# Reshaping a nanobody against ribosomal protein uL16

The target, large ribosomal subunit protein uL16: MLMPKRVKYRKTQRGRMKGNSGRGTDVSFGSFGLKAIEPAWITSRQIEAARVAMTRFMKRDGKIWIRIFPDKPVTKKPAETRMGSGKGSPEFWVAVVKPGRIMFEADGVPKEVATEAFRLAAKKLPIKTRFIVRPDYED

The starting nanobody: EVKLVESGGGLVQPGGSLRLSCAASGSTFIPNAMGWYRQTPGKQRDLVADIASRGRTGYGDSVKGRFTISRDNTKNTVYLQMNSLKPEDTAVYYCYGQDDDANWYWGQGTQVTVSS

Predicted complex (target, then binder):
Amino acid sequence: MLMPKRVKYRKTQRGRMKGNSGRGTDVSFGSFGLKAIEPAWITSRQIEAARVAMTRFMKRDGKIWIRIFPDKPVTKKPAETRMGSGKGSPEFWVAVVKPGRIMFEADGVPKEVATEAFRLAAKKLPIKTRFIVRPDYED
Amino acid sequence: EVKLVESGGGLVQPGGSLRLSCAASGSTFIPNAMGWYRQTPGKQRDLVADIASRGRTGYGDSVKGRFTISRDNTKNTVYLQMNSLKPEDTAVYYCYGQDDDANWYWGQGTQVTVSS
């Protein structure tokens, strides 16, 4: 059985994901944020799974923002089929995330609720994350 | 279903100004966020500006100081005032919105061309 660690996606993480994010590193829309602490390509399916986890837990009591957009198309084309053809259709979409990027924000709920919602969302993501509170937040 | 309709694109000389509008219709809810991305041929979409329903804003680095985003929640409309336009601002400008559950909505895009 083919193992995931030998697939093409593993080798594509290197150069594009080094360094810290230069943009979107502070909570701006809400009171709370979920920050990436590792680089990754985060798929649209993973973003959707994280969104659903948060909305189900919060039961629409608060507001949620997605601060990343999966704008990078990724193709899966077997190497043996590239004879005379160099292109394939996009198979899925990813957001390129660097360490320090705020991926999700929340507001309109208690801090404890946002903490748990983000914990559930983080389970759907391929990287370690950190819960962040806006510096001007007052308990 | 939410529908976003852009207007205000066109051809303008370098140094000129344009104002884009985007109205959200098809629902009575106020989008949690609205804003603009732009895309040039062969490149990925880049954030231009966005604004939360409570008025907090975000801008892309290349447009800070030249572009201003605002919104009218009574009309569910967002505006992008683009001043001091440069040829590099030539792109298709896409309106986007997010509802309270962070579902994304996109407009069809409006072309902005900056050339002499």
């Amino acid at each position: 059985m083919l193992m995931p660690k030998r697939v093409k996606y593993r080798k594509t993480q290197r150069g594009r994901m080094k360094g810290n994010s230069g943009r979107g590193t502070d909570v701006s829309f809400g009171s709370f944020g979920l920050k990436a602490i590792e680089p990754a390509w985060i798929t649209s399916r993973q973003i959707e799974a994280a969104r659903v986890a948060m909305t189900r837990f919060m039961k629409r009591d608060g507001k949620i923002w997605i601060r990343i957009f999966p704008d990078k198309p990724v193709t899966k084309k077997p190497a043996e089929t590239r004879m005379g053809s160099g292109k394939g259709s996009p198979e899925f979409w990813v957001a390129v995330v660097k360490p320090g990027r705020i991926m999700f924000e929340a507001d309109g709920v208690p801090k404890e609720v946002a903490t748990e919602a983000f914990r559930l969302a983080a389970k759907k993501l391929p990287i370690k994350t950190r819960f962040i509170v806006r510096p001007d937040y007052e308990d | 279903e939410v529908k976003l309709v852009e207007s205000g694109g066109g051809l303008v000389q370098p140094g000129g100004s344009l104002r884009l509008s985007c109205a959200a219709s098809g629902s009575t809810f106020i989008p949690n966020a609205m804003g603009w991305y732009r895309q040039t041929p062969g490149k990925q979409r880049d954030l231009v500006a966005d604004i939360a329903s409570r008025g907090r804003t975000g801008y892309g680095d290349s447009v800070k100081g030249r572009f201003t985003i605002s919104r009218d929640n009574t009309k569910n409309t967002v505006y992008l005032q683009m001043n001091s336009l440069k040829p590099e601002d030539t792109a298709v400008y896409y309106c986007y919105g997010q509802d309270d559950d962070a579902n994304w909505y996109w407009g069809q895009g409006t072309q902005v061309t900056v050339s002499s």

Both chains are numbered sequentially, so the nanobody's positions follow no antibody scheme. All structures here are computed, and every verdict on binding is a prediction from the modelled interface, not a measurement.

The site centres on a target strand running from K63 to I66 and the loop after it, which carries R67, F69 and D71. On one side lies a helix bearing R51 and T55, and on the other a loop presenting F29. The surface thus mixes aromatic rings, basic side chains and exposed backbone. In the starting model, the nanobody's CDR1 meets the strand, CDR2 covers F29, and CDR3 stretches from the helix to F69, while framework residue Q44 reaches the target's D71 and K72.

Each mutant is built on, and compared with, the best design so far, which we call the template.

## 1. D50→G

Putting D50→G into CDR2 is predicted to diminish binding sharply. In the template, the aspartate lies against the target's F29 and forms a salt bridge with its R67. Glycine has no side chain for either job, and the mutant cannot be placed reliably on the target. The charge pair may be an anchor, though the added backbone flexibility could also matter.

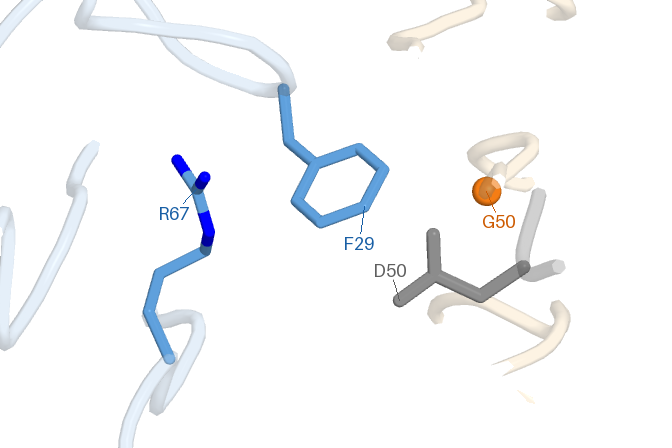
D50→G beside target F29 and R67, with the old side chain in gray, the new one in orange and target residues in blue. Dashes in these pictures mark polar contacts in a single prediction; only those that persist from model to model count as bonds in the text.

## 2. N32→Q + D101→Q

With N32→Q + D101→Q, the design ranks worse. The binder's N32, in CDR1, sits against target K63 and W65 and hydrogen-bonds to W65 and the backbone of I64. Its D101, in CDR3, touches target T55 and pairs with R60. One replacement lengthens a well-connected amide and the other removes a charge. Either could be responsible, and the model offers no trustworthy pose to tell them apart.

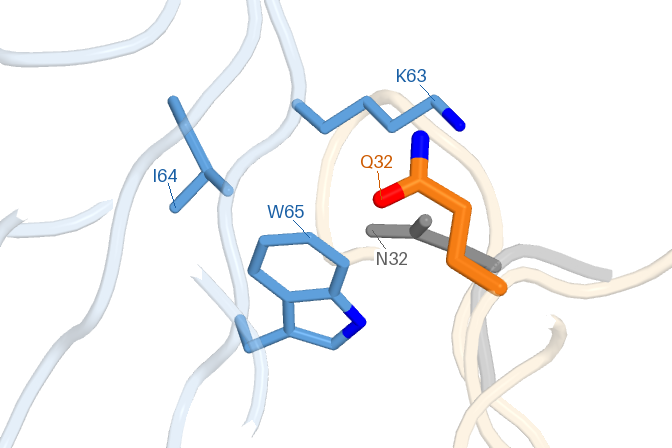
N32→Q with target K63, I64 and W65.

## 3. T57→Y + G58→Y

The CDR2 pair T57→Y + G58→Y is predicted to boost binding. The old residues only graze the target's F29, and the tyrosines do little more, with Y58 also brushing target S28 and R67.

The clearer changes come from a shift in pose. Binder A52 now reaches target W65, and binder R56 hydrogen-bonds to the backbone of target F29 and G30. In exchange, binder D101 leaves target T55 and binder A102 leaves W65. The rings may help by reseating CDR2, though we cannot credit either one alone. Both enter the template.

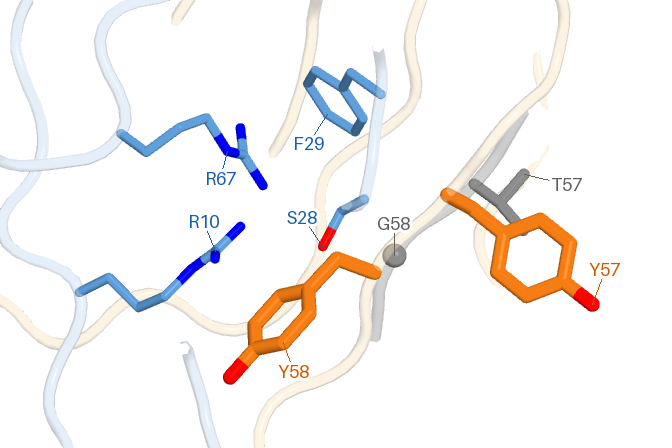
T57→Y + G58→Y near target S28, F29 and R67.

## 4. N32→K

N32→K makes the modelled interaction much weaker. The asparagine's contacts with target K63, I64 and W65 disappear, and the nanobody adopts a different pose, in which the lysine hydrogen-bonds to the backbone of target K59 and G62. A long, positive side chain is probably a poor substitute for a short amide so close to the target's K63.

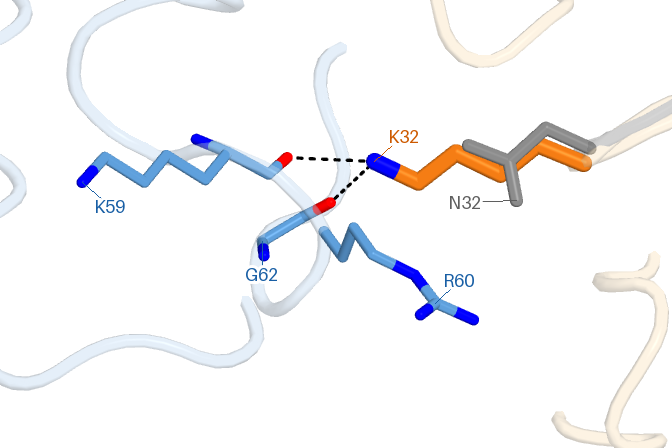
N32→K near target K59, R60 and G62, with the old binder laid onto the new pose.

## 5. N32→Y + A52→P

The mutant carrying N32→Y + A52→P ranks far worse. No dependable pose emerges, so we can reason only from the template. Tyrosine brings a large ring to where the binder's N32 fits against the target strand. Proline constrains the CDR2 backbone where A52 touches target F29 and W65. Both are plausible liabilities, and their effects cannot be separated here.

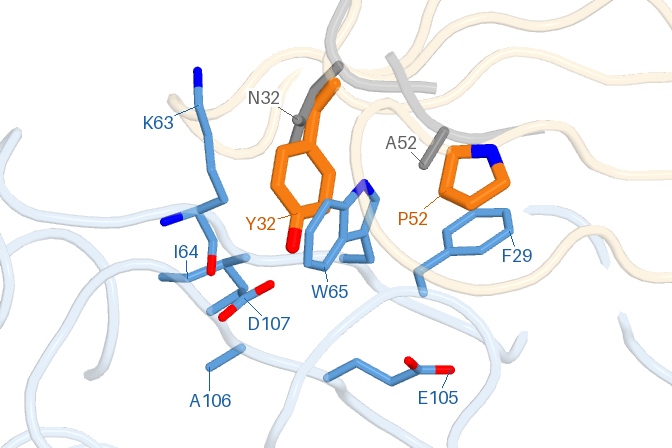
N32→Y + A52→P, laid onto the template's pose, near target F29, K63, I64 and W65.

## 6. A52→M

On its own, A52→M is predicted to be strongly deleterious. The binder's alanine nestles against the target's F29 and W65, and methionine is often a good partner for such aromatic rings. Yet the model finds no convincing arrangement for this complex. The likely difficulty is that the space is too shallow for so long a side chain.

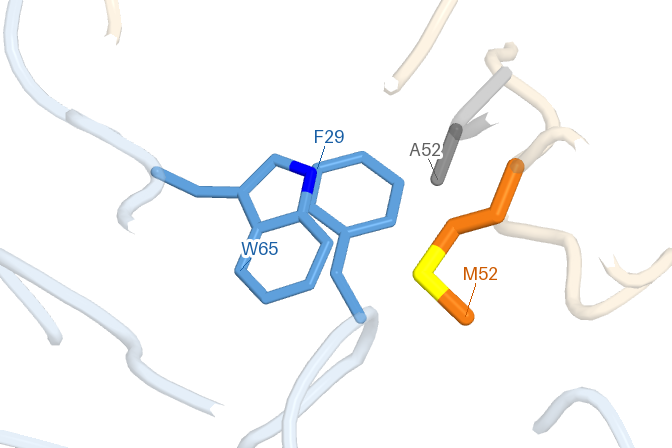
A52→M next to target F29 and W65.

## 7. Y96→E

Predicted binding drops steeply with Y96→E, at the base of CDR3. The tyrosine makes only glancing contact with target F29 and R67. Glutamate might seem a good match for that arginine, but the mutant settles into no reliable pose. Such light contacts do not explain so large a loss; perhaps the ring supports the nanobody's own binding face, or a charge is hard to bury there.

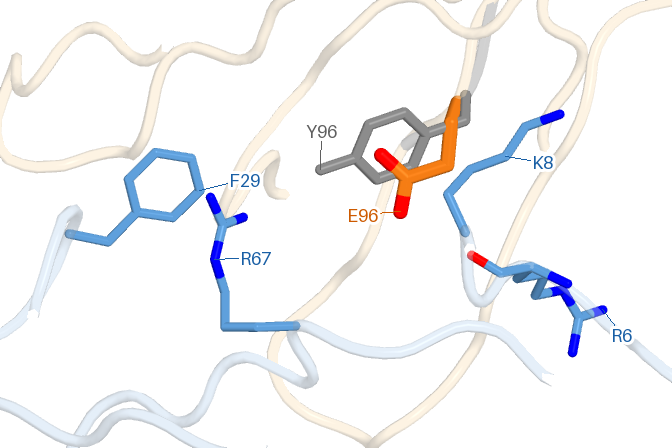
Y96→E, laid onto the template's pose, near target F29 and R67.

## 8. A52→T

The modelled interaction gets stronger with A52→T. Threonine keeps the alanine's contacts with target F29 and W65, and over in CDR3, binder D101 forms a salt bridge with target R60. Given the result with methionine, we can infer that this spot accepts a little more volume provided it stays close to the backbone. T52 is carried forward.

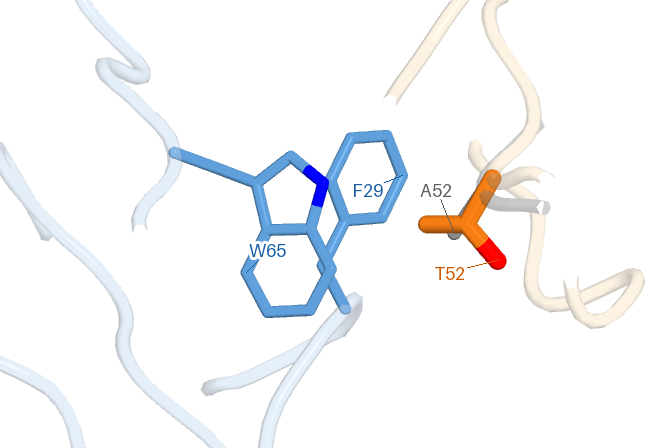
A52→T against target F29 and W65.

## 9. P31→F + N103→Q

Together, P31→F + N103→Q are predicted to be beneficial. Position 31, in CDR1, has no lasting contact with the target as either residue. In CDR3, the asparagine's hydrogen bond to target R51 gives way to a glutamine lying against that arginine.

Meanwhile, binder N32 loses its hydrogen bond to the target's I64 backbone and its packing against W65, and the bridge from binder D101 to target R60 opens. The contacts therefore do not readily account for the gain. Both replacements join the template.

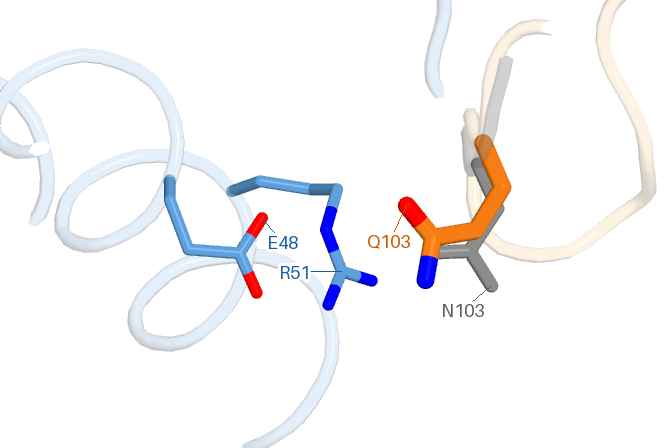
N103→Q beside target E48 and R51.

## 10. Y96→F + A102→Y

Combining Y96→F + A102→Y is predicted to diminish binding greatly. Without its hydroxyl, binder residue 96 no longer keeps even its light touch on the target. At 102, tyrosine retains the alanine's contacts with target R51, I64 and I66 and adds T55.

The pose shifts, however. Binder Y58 picks up target G24, but the hydrogen bonds from binder N32 to target W65 and from binder Q98 to the I66 backbone are lost, as is binder Q44's packing against target D71. The new ring may wedge the nanobody away from the strand, although Y96→F could share the blame.

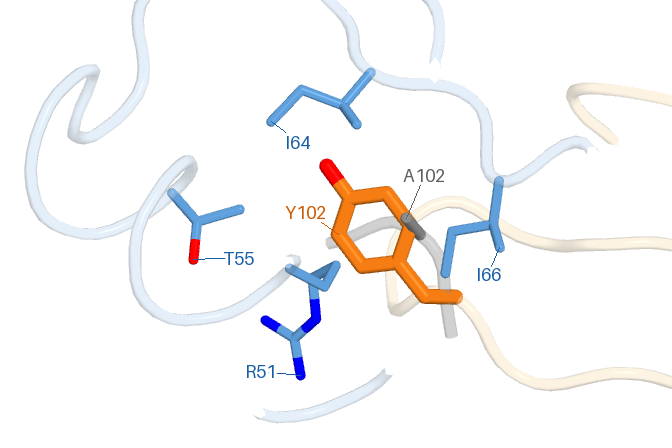
A102→Y among target R51, T55, I64 and I66.

## 11. R56→K + A102→E

R56→K + A102→E is predicted to be roughly neutral. The glutamate preserves the alanine's contacts and adds a salt bridge to target R51. The lysine rests on target F29 instead of R134, but its positive charge remains near that arginine. Elsewhere, binder N32 regains packing against target W65, binder Q44 reaches target V96, and binder D100 pairs with target K63.

These additions bring no net gain, perhaps because burying charges has a cost or because the two replacements offset each other. The template stays as it is.

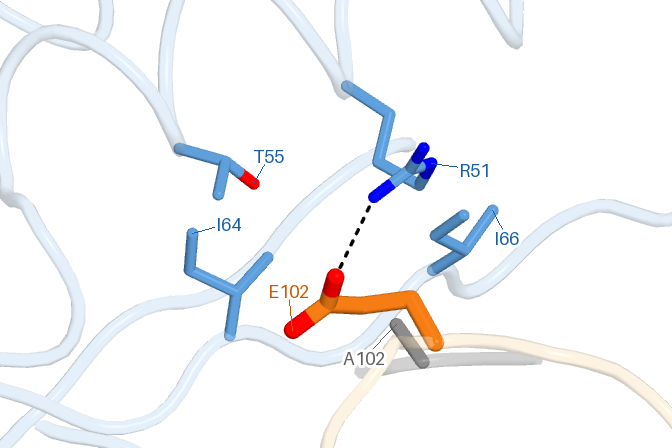
A102→E with target R51, T55, I64 and I66, with the old binder laid onto the new pose.

## 12. D50→Y

D50→Y ranks far worse than the template. A tyrosine could in principle stack with the target's F29, but it gives up the salt bridge to target R67, and no credible pose results. Since both a smaller and a larger uncharged residue fare badly, the compact carboxylate is probably what this position needs.

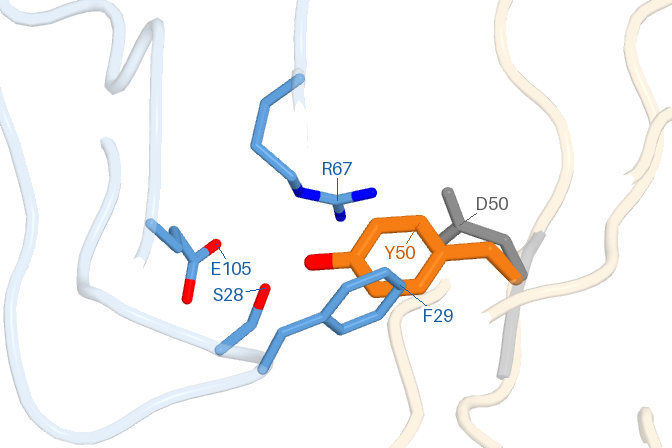
D50→Y, laid onto the template's pose, near target S28, F29 and R67.

## 13. N32→D + R56→Y

The modelled interaction gets weaker with N32→D + R56→Y. Aspartate turns the hydrogen bond with target K63 into a salt bridge and keeps the backbone bond to W65. Tyrosine removes the positive charge near target R134, but also gives up the packing there, merely skimming target R14 to R16, S28 and F29.

On charge alone, both replacements look attractive. Lost packing at 56 or the cost of desolvating an aspartate at 32 may outweigh that benefit.

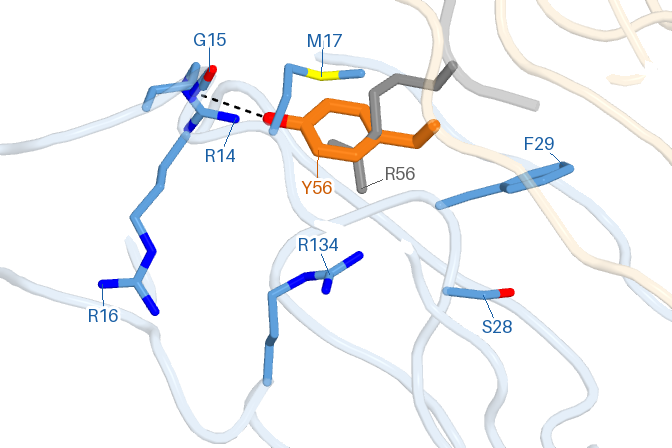
R56→Y near target R14, R16, S28, F29 and R134.

## 14. Q103→W

Q103→W is predicted to be highly deleterious. Where the glutamine lies against target R51, the tryptophan makes only marginal contact with R51 and E48. Binder N32 recovers its contacts with target I64 and W65, but binder A102 loses hold of I64. The indole seems too bulky to settle against the helix, and may disturb its neighbour in CDR3.

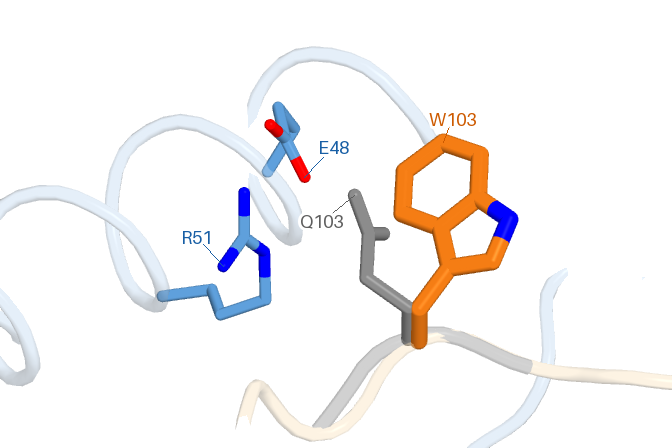
Q103→W beside target E48 and R51.

## 15. Y57→T + Q103→N

Restoring two starting residues with Y57→T + Q103→N gives a design that ranks worse. Binder residue 57 stays at the margin of target F29, while the shorter amide at 103 only just reaches target R51. The pose shifts, so that binder N32 regains contacts with target I64 and W65 but binder A33 comes off F29. At least one of Y57 and Q103 appears to be useful, though this mutant cannot say which.

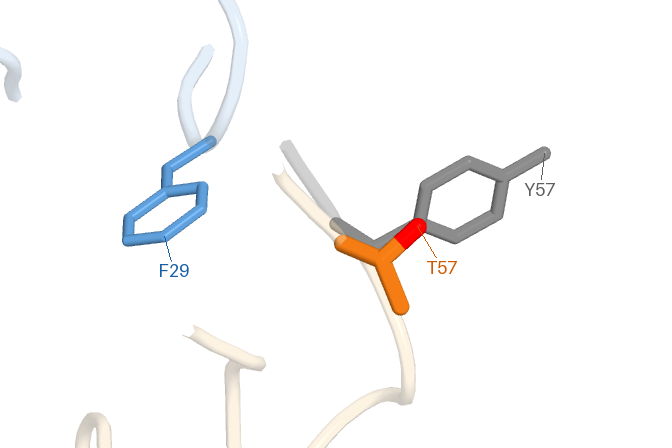
Y57→T near target F29.

## 16. Y57→N + A102→Y

A large fall in predicted binding follows Y57→N + A102→Y, and the placement of the complex becomes uncertain. The binder gives up a ring that skims target S28 and F29, and gains one where alanine fits against target R51, I64 and I66. Both mutants containing Y102 fare very poorly, which suggests crowding, but each also carries a second replacement.

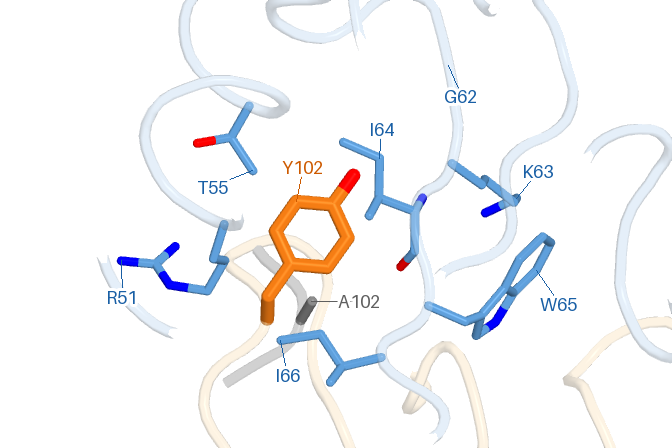
A102→Y, laid onto the template's pose, among target R51, T55, I64 and I66.

## 17. W104→M

The CDR3 replacement W104→M is predicted to diminish binding. Tryptophan covers the target's I66 and F69, whereas methionine holds no persistent contact. Binder A33 also leaves target F29, and renewed contacts from binder N32 to target W65 and from binder D101 to target R60 do not compensate. This patch seems to call for a broad, flat ring, which a flexible hydrophobic chain cannot replace.

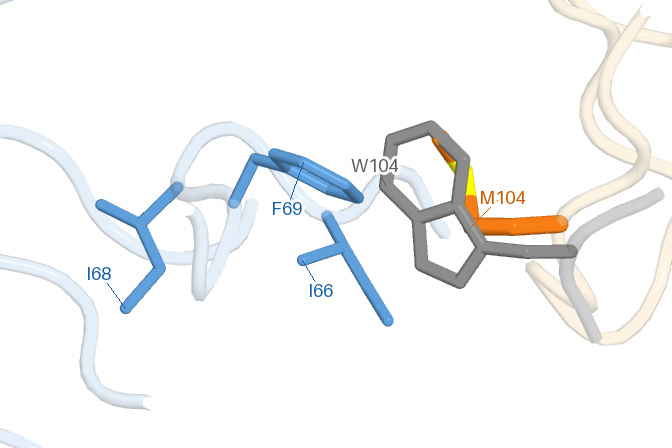
W104→M by target I66, I68 and F69.

## The resulting design

The best design overall comes from mutant 9: EVKLVESGGGLVQPGGSLRLSCAASGSTFIFNAMGWYRQTPGKQRDLVADITSRGRYYYGDSVKGRFTISRDNTKNTVYLQMNSLKPEDTAVYYCYGQDDDAQWYWGQGTQVTVSS

It carries P31→F + A52→T + T57→Y + G58→Y + N103→Q, ranks far better than the starting nanobody, and has a confidently predicted interface.

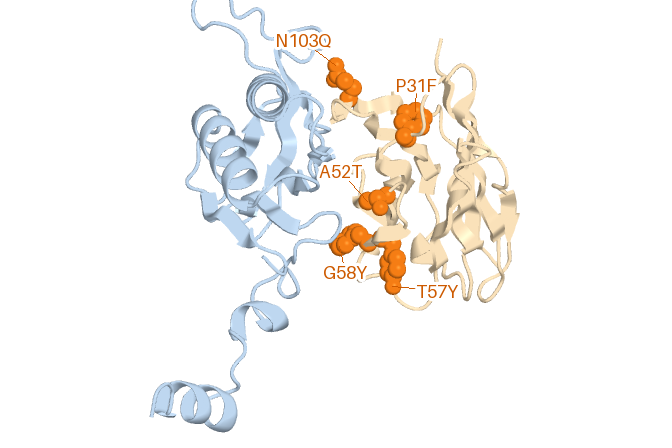
The final complex, with the target in pale blue, the binder in pale orange and the side chains that differ from the start as orange spheres.

## What the target wants

Around the target's F29, the predictions favor a close fit: aspartate at binder position 50 to pair with target R67, and a compact threonine at 52 against F29 and W65. They also favor tyrosines at 57 and 58, taken as a pair, and keeping Y96 despite its light contact.

Along the target strand, the models prefer asparagine at binder position 32, where no mutant improves on it, with binder Q98 bonding to the target's I66 backbone. Binder W104 covers target I66 and F69, supported by W106, and the framework's Q44 and R45 hold target D71.

At the target's R51, the predictions favor glutamine at binder position 103, introduced together with F31, and alanine at 102, where glutamate is tolerated alongside K56.

They argue against lysine at binder position 32, losing the acid at 50, a long side chain at 52, glutamate at 96, and bulky rings at 103 and probably 102. Although this site is rich in basic residues, extra salt bridges do not reliably raise predicted binding, and matching side-chain size and shape appears to matter more.